A phenylalanine sits in a loop of the target, cob(I)yrinic acid a,c-diamide adenosyltransferase from a Candidatus Aenigmatarchaeota archaeon, near helices bearing both charged and nonpolar side chains. The binder is a 66-residue helical miniprotein. All structures and effects described here come from calculation, and none has been measured in the laboratory.

Target sequence, which may be one domain of the enzyme: MKPNIGAGDKGRTSLIGKNIDKTNLRISCIGNADELNAFLGLVRSRLSDDKRMTDINNALEKIQQDIFLIGSNLANIEYHKSIKKITMNHVKFLEDKLQLFEKELETLAKFILPGGTKTASLLHISRAVCRRLERNLHLLLKKGKIDESILSYVNRLSDLLFELARVVNKRSHVKEVEWVGRQ

Starting binder: SEKQEIMHEYAQELKDAGPDSEKIEEIAREVKKEFPSGSDVEEFLKIVRNKLPVQVYLIVKKVLEQ

This is the structural model for those sequences.
């Protein structure tokens, strides 16, 4: 059966549409990564010269390098075999930081509202942007091949950004507001 | 697998509980009873982390790792 005649015009348009959608998803993921990285730059500008936050600032700088690498991996996935790739070692860095910073925090007993200091609030914005990137990467993975390590990285990063917002608030002596729904 | 299907059913119960931290803890305790092994706990926590808000994950992790 020829996929193109009659149904082919609609099928060719559909195939072209799918290719455009996949390309648009990839471009959207690259743009989402760039947006996330810009917000992390803004977070770091507010951490600048705060000696209490040097370890967080250093971790975020490393993360910004990794996000730039994600953008490069997404842009060049088929053309540049020599480009460094995001690996599970990058994910392990995030996991190690999660474990380290968790030690400063009390166990979360109730939901909290995102907020606190301006820096913590920007970290929560960054987390939300990171979650949007993750959803778009899931869609891209379903439609084509991307390295699963990229998705794992972005997934773990959103958790770390939540945790860092809590750490920033704690080190700044700002209480987080609990969500007080009816339950 | 059948184990994974049951884990996804628990994840759906957690999703349906929404921000009800007491209900989330209750569901997590049931998961702990059914899947007490460390490897099962890790597998379930991966499912929760991937599908649910981080605050749900943190509460579930607390219960399962106690």

Each candidate is made from, and compared with, the best design so far, called the template. Edits are always to the binder. The first template is the starting design, which cannot be placed on the target with confidence.

## Candidate 1: Pro19Tyr and Asn50Leu

Pro19 lies in a binder loop and Asn50 in helix 3, and neither has a known partner. Replacing them with tyrosine and leucine is computed to be unfavorable, so the template stays. The binding mode remains uncertain, and the two effects cannot be separated.

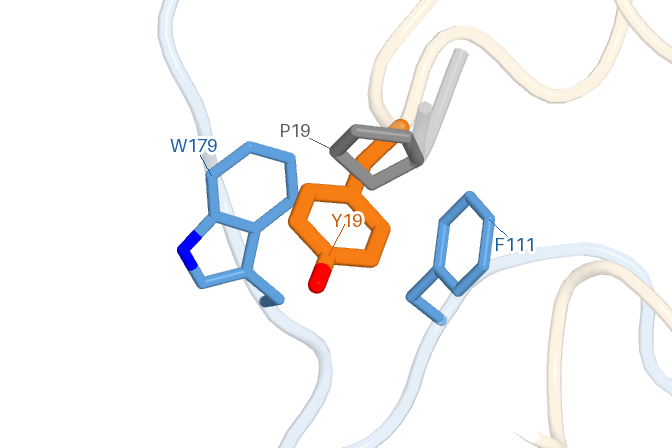
Pro19Tyr with target Phe111 and Trp179, showing the old side chain in gray, the new one in orange and target residues in blue. Here and below, any dashes link polar atoms that lie close in one sampled model; only those that persist from model to model count as bonds in the text.

## Candidate 2: Arg49Gln and Lys62Ser

These edits remove positive charges from helices 3 and 4, at positions with no established contacts. The pair is predicted to be deleterious and is dropped. With no reliable model of the complex, contacts offer no explanation.

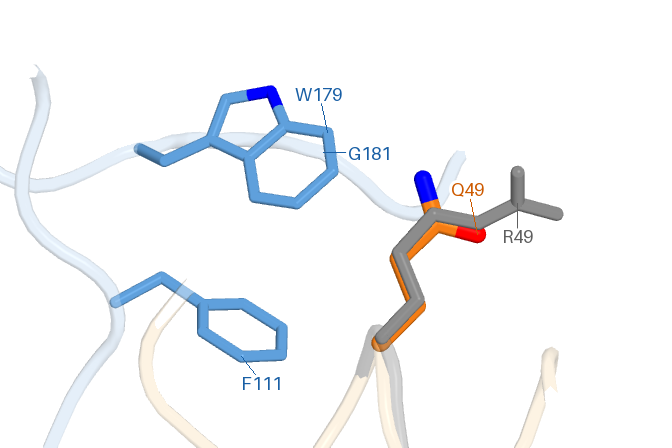
Arg49Gln with target Phe111, Trp179 and Gly181, the old binder laid onto the new pose.

## Candidate 3: Ser39Ala

Ser39, in helix 3 and also without a known partner, loses its hydroxyl group. The predicted effect is neutral, and serine is retained. The binder's placement is still unresolved.

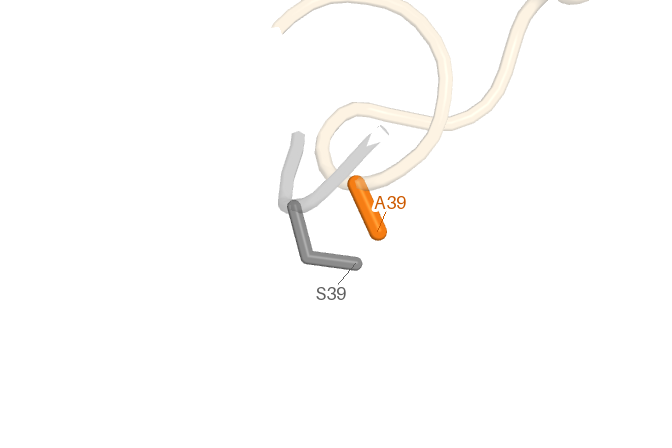
Ser39Ala, with no target residue near enough to be drawn.

## Candidate 4: Arg49Glu

The charge of Arg49 is reversed while its partners are still undefined. This is computed to be unfavorable, and the template stands. The edit is a single one, but the complex is too uncertain to supply a structural reason.

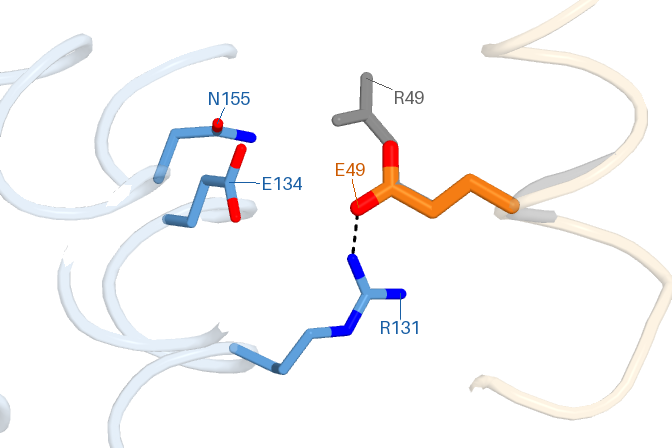
Arg49Glu with target Arg131, Glu134 and Asn155, the old binder laid onto the new pose.

## Candidate 5: Pro19Met and Lys62Pro

The loop proline becomes methionine, and the helix 4 lysine becomes proline. Neither original residue has an assignable contact. Together the edits are predicted to be beneficial, and both enter the template.

A credible complex now emerges. Binder Met19 lies against the target's Phe111 and Trp179, while binder Pro62 rests on target Thr107. A flexible, nonpolar methionine plausibly suits the aromatic rings, although the gain belongs to the pair.

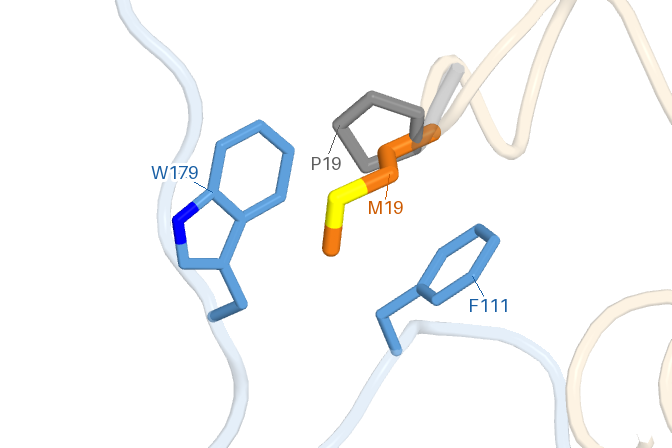
Pro19Met with target Phe111 and Trp179.

## Candidate 6: Pro62Arg

Pro62, in contact with target Thr107, gives way to a long, positively charged side chain. The edit is computed to be unfavorable, and proline stays.

The binding mode becomes uncertain again, even with Met19 present. Since the designs with lysine here are also unresolved, this position may tolerate long cationic side chains poorly.

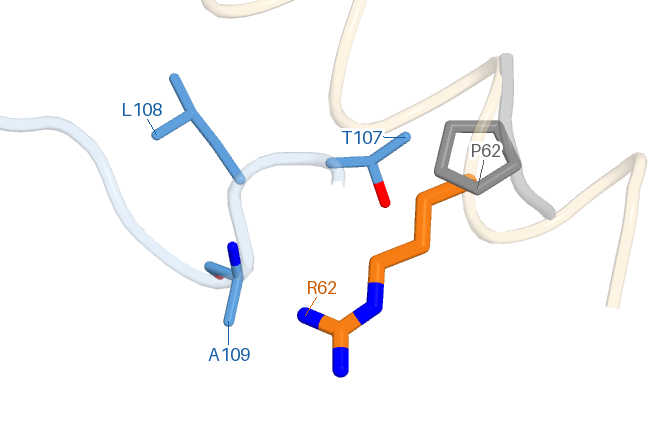
Pro62Arg with target Thr107, Leu108 and Ala109.

## Candidate 7: Glu25His

Glu25, in helix 2, only grazes target Ala109. Histidine in its place is predicted to be beneficial and is carried forward.

His25 forms a hydrogen bond to the backbone of Ala109. An imidazole can donate a hydrogen bond as well as accept one, which may suit exposed loop backbone better than a carboxylate does. Binder Ile59 also gains contact with target Lys110, while binder Ser21 and Lys61 leave target Phe111 and Glu102, respectively.

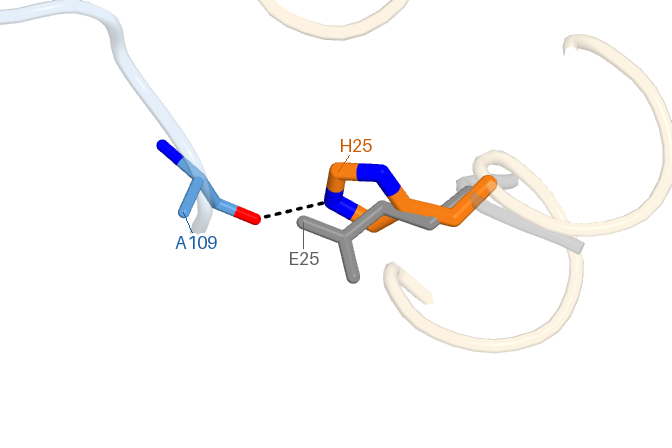
Glu25His with target Ala109.

## Candidate 8: Leu58Phe

Leu58, in helix 4, sits against the target's Leu108 and Phe162. Enlarging it to phenylalanine is predicted to be neutral, so the template keeps leucine.

The ring retains both partners and reaches target Asp159, while binder Val54 trades Asp159 for target Arg127. The added bulk seems to redistribute the packing without improving it.

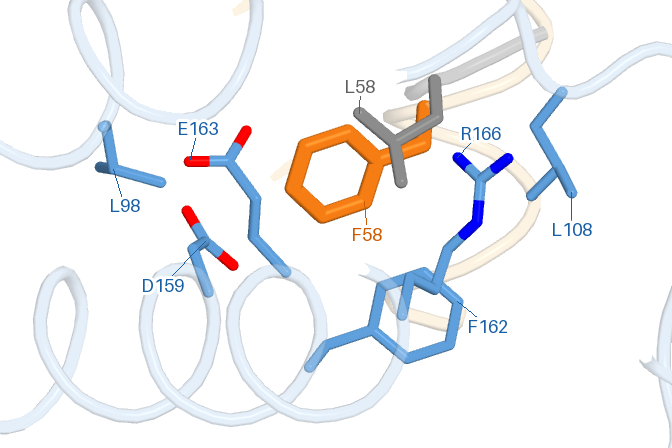
Leu58Phe with target Leu98, Leu108, Asp159, Phe162, Glu163 and Arg166.

## Candidate 9: Met19Arg

Met19, which leans on the target's Phe111 and Trp179, is exchanged for arginine. The change is computed to be favorable, and Arg19 joins the template.

Arginine touches the same rings. Its aliphatic stem can pack much as methionine does, and its guanidinium group may add cation–π attraction. Contacts gained elsewhere may also contribute: binder Asn50 hydrogen-bonds to target Arg156, and binder Leu58 and Lys61 meet target Glu163 and Glu102, respectively.

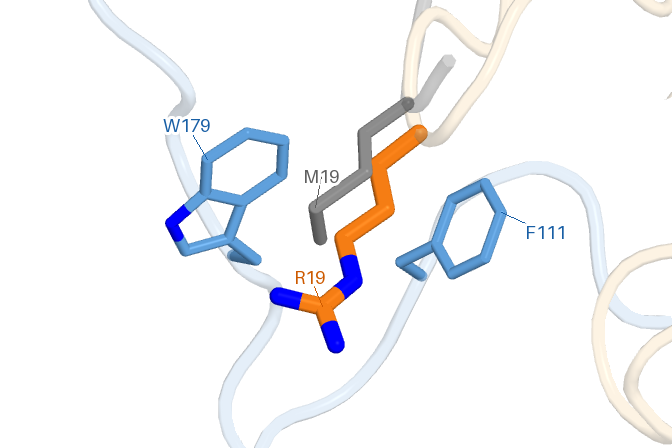
Met19Arg with target Phe111 and Trp179.

## Candidate 10: Ile24Phe

Ile24, in helix 2, packs against target Phe111. An aromatic ring at this position is predicted to be strongly deleterious, and the edit is discarded.

Phe24 still touches Phe111, and binder Ser21 reaches target Lys110. However, the binder loses the hydrogen bonds from His25 to Ala109 and from Asn50 to Arg156, along with the contact of Leu58 with Glu163. These scattered losses suggest that the larger side chain shifts the binder as a whole.

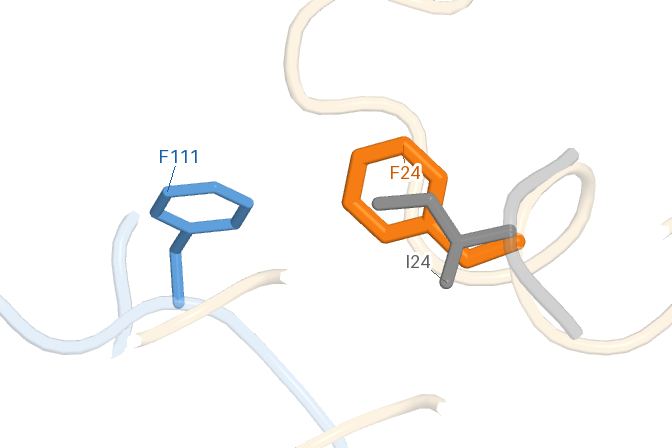
Ile24Phe with target Phe111.

## Candidate 11: Arg49Glu

The charge reversal is now made in a defined interface. Binder Arg49 forms a salt bridge with target Asp159 and lies against target Arg156, despite their shared charge. Glutamate is computed to be unfavorable, and arginine remains.

Glu49 puts a negative charge beside Asp159, and binder Leu58 and Lys61 lose touch with target Glu163 and Glu102. Turning a salt bridge into a repulsion probably costs more than is gained by removing the like charge near Arg156.

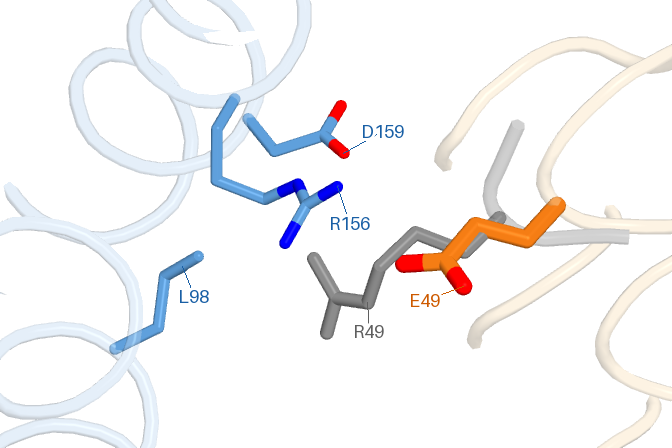
Arg49Glu with target Leu98, Arg156 and Asp159.

## Candidate 12: Leu58Phe

In the template carrying Arg19, Leu58 contacts the target's Leu108, Phe162 and Glu163. Here the prediction for phenylalanine is deleterious, and leucine is again kept.

Phe58 preserves those partners and adds target Glu102, but binder His25 now merely packs against Ala109 instead of hydrogen-bonding to it. The ring may nudge the binder out of register. The same edit was neutral earlier, so its effect appears to depend on the surrounding interface.

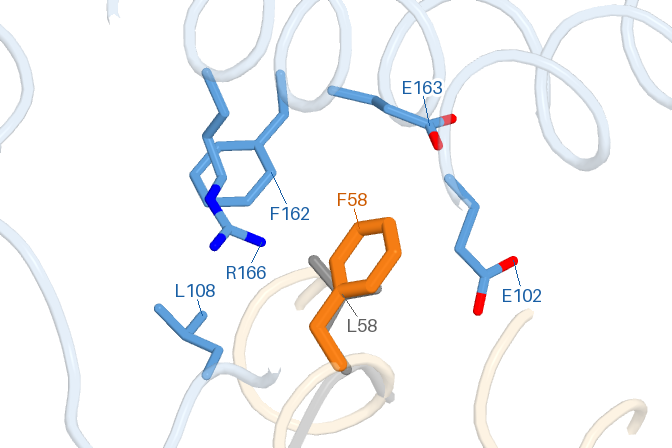
Leu58Phe with target Glu102, Leu108, Phe162, Glu163 and Arg166.

## Candidate 13: Gly18Tyr and Pro62Leu

Gly18, in the loop beside Arg19, brushes target Phe111, and Pro62 rests on target Thr107. Introducing tyrosine and leucine is computed to be strongly unfavorable, and neither is adopted.

Tyr18 finds no lasting partner, while Leu62 contacts both Thr107 and Ala109. Binder Arg49 loses its salt bridge to Asp159 and its packing on Arg156, and binder Val54 also leaves Asp159. This disengagement from the target's helices may explain the decline, but either edit could cause it.

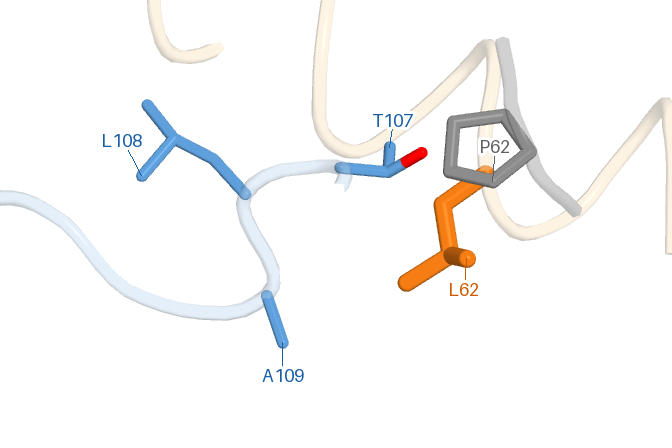
Pro62Leu with target Thr107, Leu108 and Ala109.

## Candidate 14: Gly18Ile and Ile24Leu

Both original residues touch target Phe111, the glycine only lightly. The combination is predicted to be deleterious, leaving the template unchanged.

Leu24 stays on Phe111, but Ile18 makes no persistent contact. Binder His25 loses its hydrogen bond to Ala109, and binder Lys61 parts from Glu102. The hydrogen bond also disappears with Phe24, hinting that the shape at position 24 helps align its neighbor, though Ile18 could be responsible here.

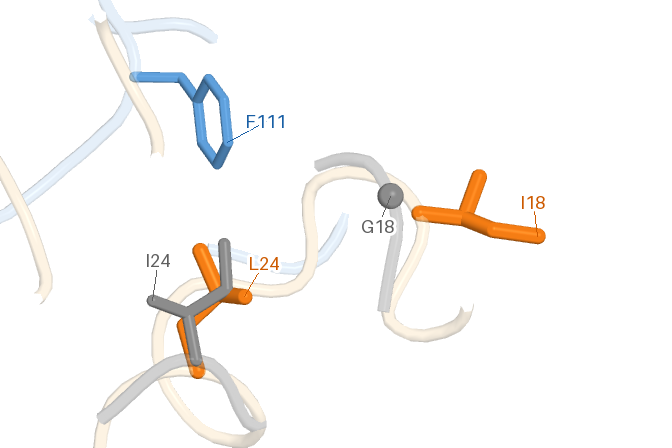
Ile24Leu and Gly18Ile with target Phe111.

## Candidate 15: Gly18Ala and Ile59Val

Gly18, at the edge of target Phe111, gains a methyl group. Ile59, which reaches from helix 4 across the target's Leu108, Ala109, Lys110 and Phe111, loses one. The computed effect is strongly unfavorable, and both edits are set aside.

Ala18 only skims Phe111, and Val59 retains that residue alone. Binder His25 gains packing on Ala109, but binder Leu58 and Lys61 lose Glu163 and Glu102. Valine may be too short to cover the loop. Yet every candidate replacing Gly18 is predicted to fare worse, so the binder's loop may also need glycine's backbone freedom.

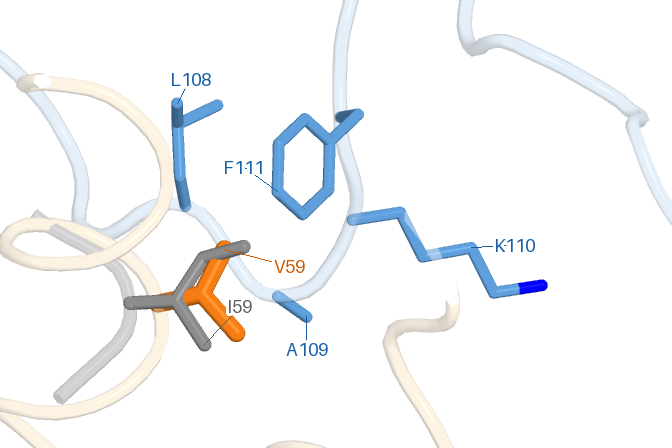
Ile59Val with target Leu108, Ala109, Lys110 and Phe111.

## Candidate 16: Pro62His

Pro62, whose contact is limited to target Thr107, becomes histidine. This edit is predicted to be beneficial and passes into the template.

His62 hydrogen-bonds to Thr107 and packs along Thr107, Leu108 and Ala109. Binder Arg49 gains a salt bridge to target Glu102, although binder Lys61 leaves that residue and Ile59 leaves Leu108. The compact, mostly uncharged ring seems to offer a mix of packing and polarity that proline and arginine do not. Removing proline may also ease strain in helix 4.

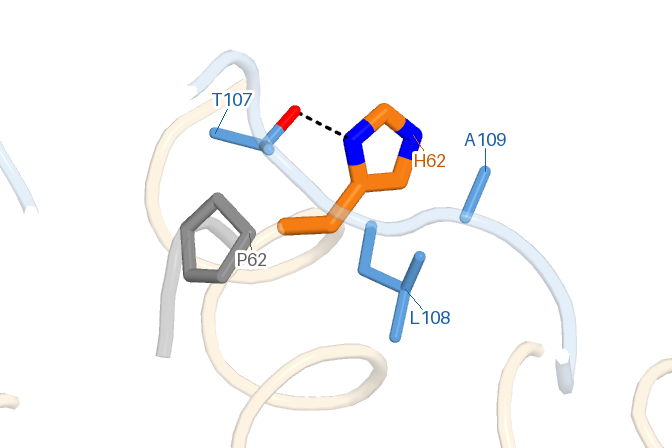
Pro62His with target Thr107, Leu108 and Ala109.

## Candidate 17: Val54Ser

Val54, in helix 4, packs against the target's Asp159 and Phe162. The smaller, polar serine is computed to be unfavorable, so valine stays.

Ser54 hydrogen-bonds to Asp159 and still touches Phe162. However, binder Arg49 loses its salt bridge to Glu102, and binder Leu58 loses Glu163. The new hydrogen bond apparently does not repay these losses and the reduced nonpolar surface.

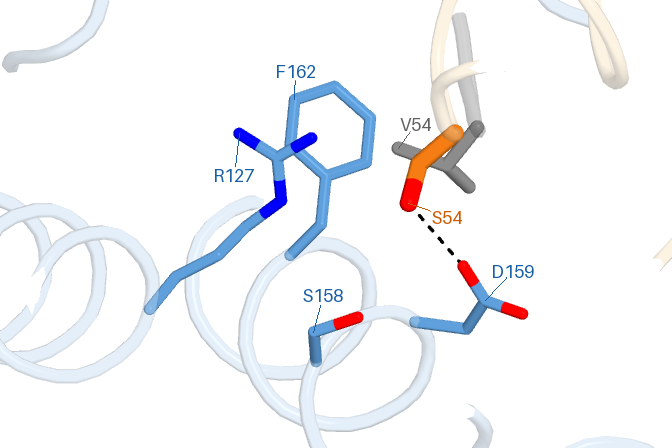
Val54Ser with target Arg127, Ser158, Asp159 and Phe162.

## What the target wants

The best design is candidate 16, which differs from the start by Pro19Arg, Glu25His and Lys62His. It is predicted to be far better than the starting binder and has a confidently modelled interface.

Final binder: SEKQEIMHEYAQELKDAGRDSEKIHEIAREVKKEFPSGSDVEEFLKIVRNKLPVQVYLIVKHVLEQ

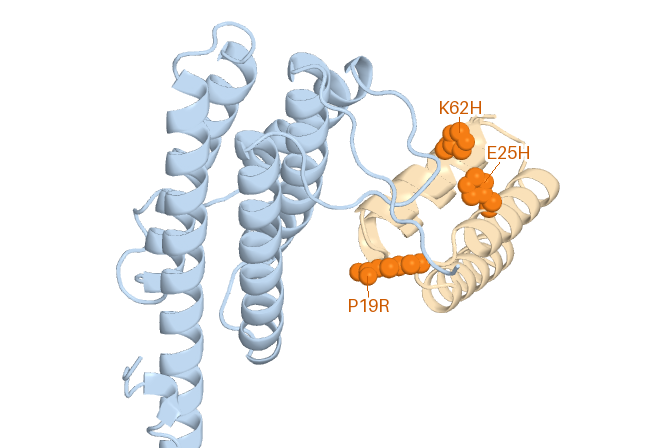
The whole final complex, with the target in pale blue, the binder in pale orange and the side chains that differ from the start as orange spheres.

The predictions favor a binder that surrounds target Phe111, here with Arg19, Ile24, Gln55, Val56 and Ile59. Arginine is preferred to methionine at position 19, where it also meets target Trp179. Along the same target loop, polar partners are favored: binder His25 hydrogen-bonds to the backbone of Ala109, and His62 to Thr107. Binder Gln55 bonds to the backbone of Ile112, although it is never varied.

Against the target's helices, the predictions favor aliphatic side chains, Val54 and Leu58, on target Phe162. They also favor a positive charge at binder position 49 to pair with Glu102 and Asp159, while neighboring Asn50 hydrogen-bonds to target Arg156.

The calculations argue against phenylalanine at binder position 24, and find it neutral at best at 58. They also disfavor glutamate at 49, serine at 54 and arginine at 62. Keeping Gly18 and Ile59 is the cautious choice, though neither is tested alone. Across these candidates, a new local contact is often predicted to be a poor trade when hydrogen bonds or salt bridges are lost elsewhere.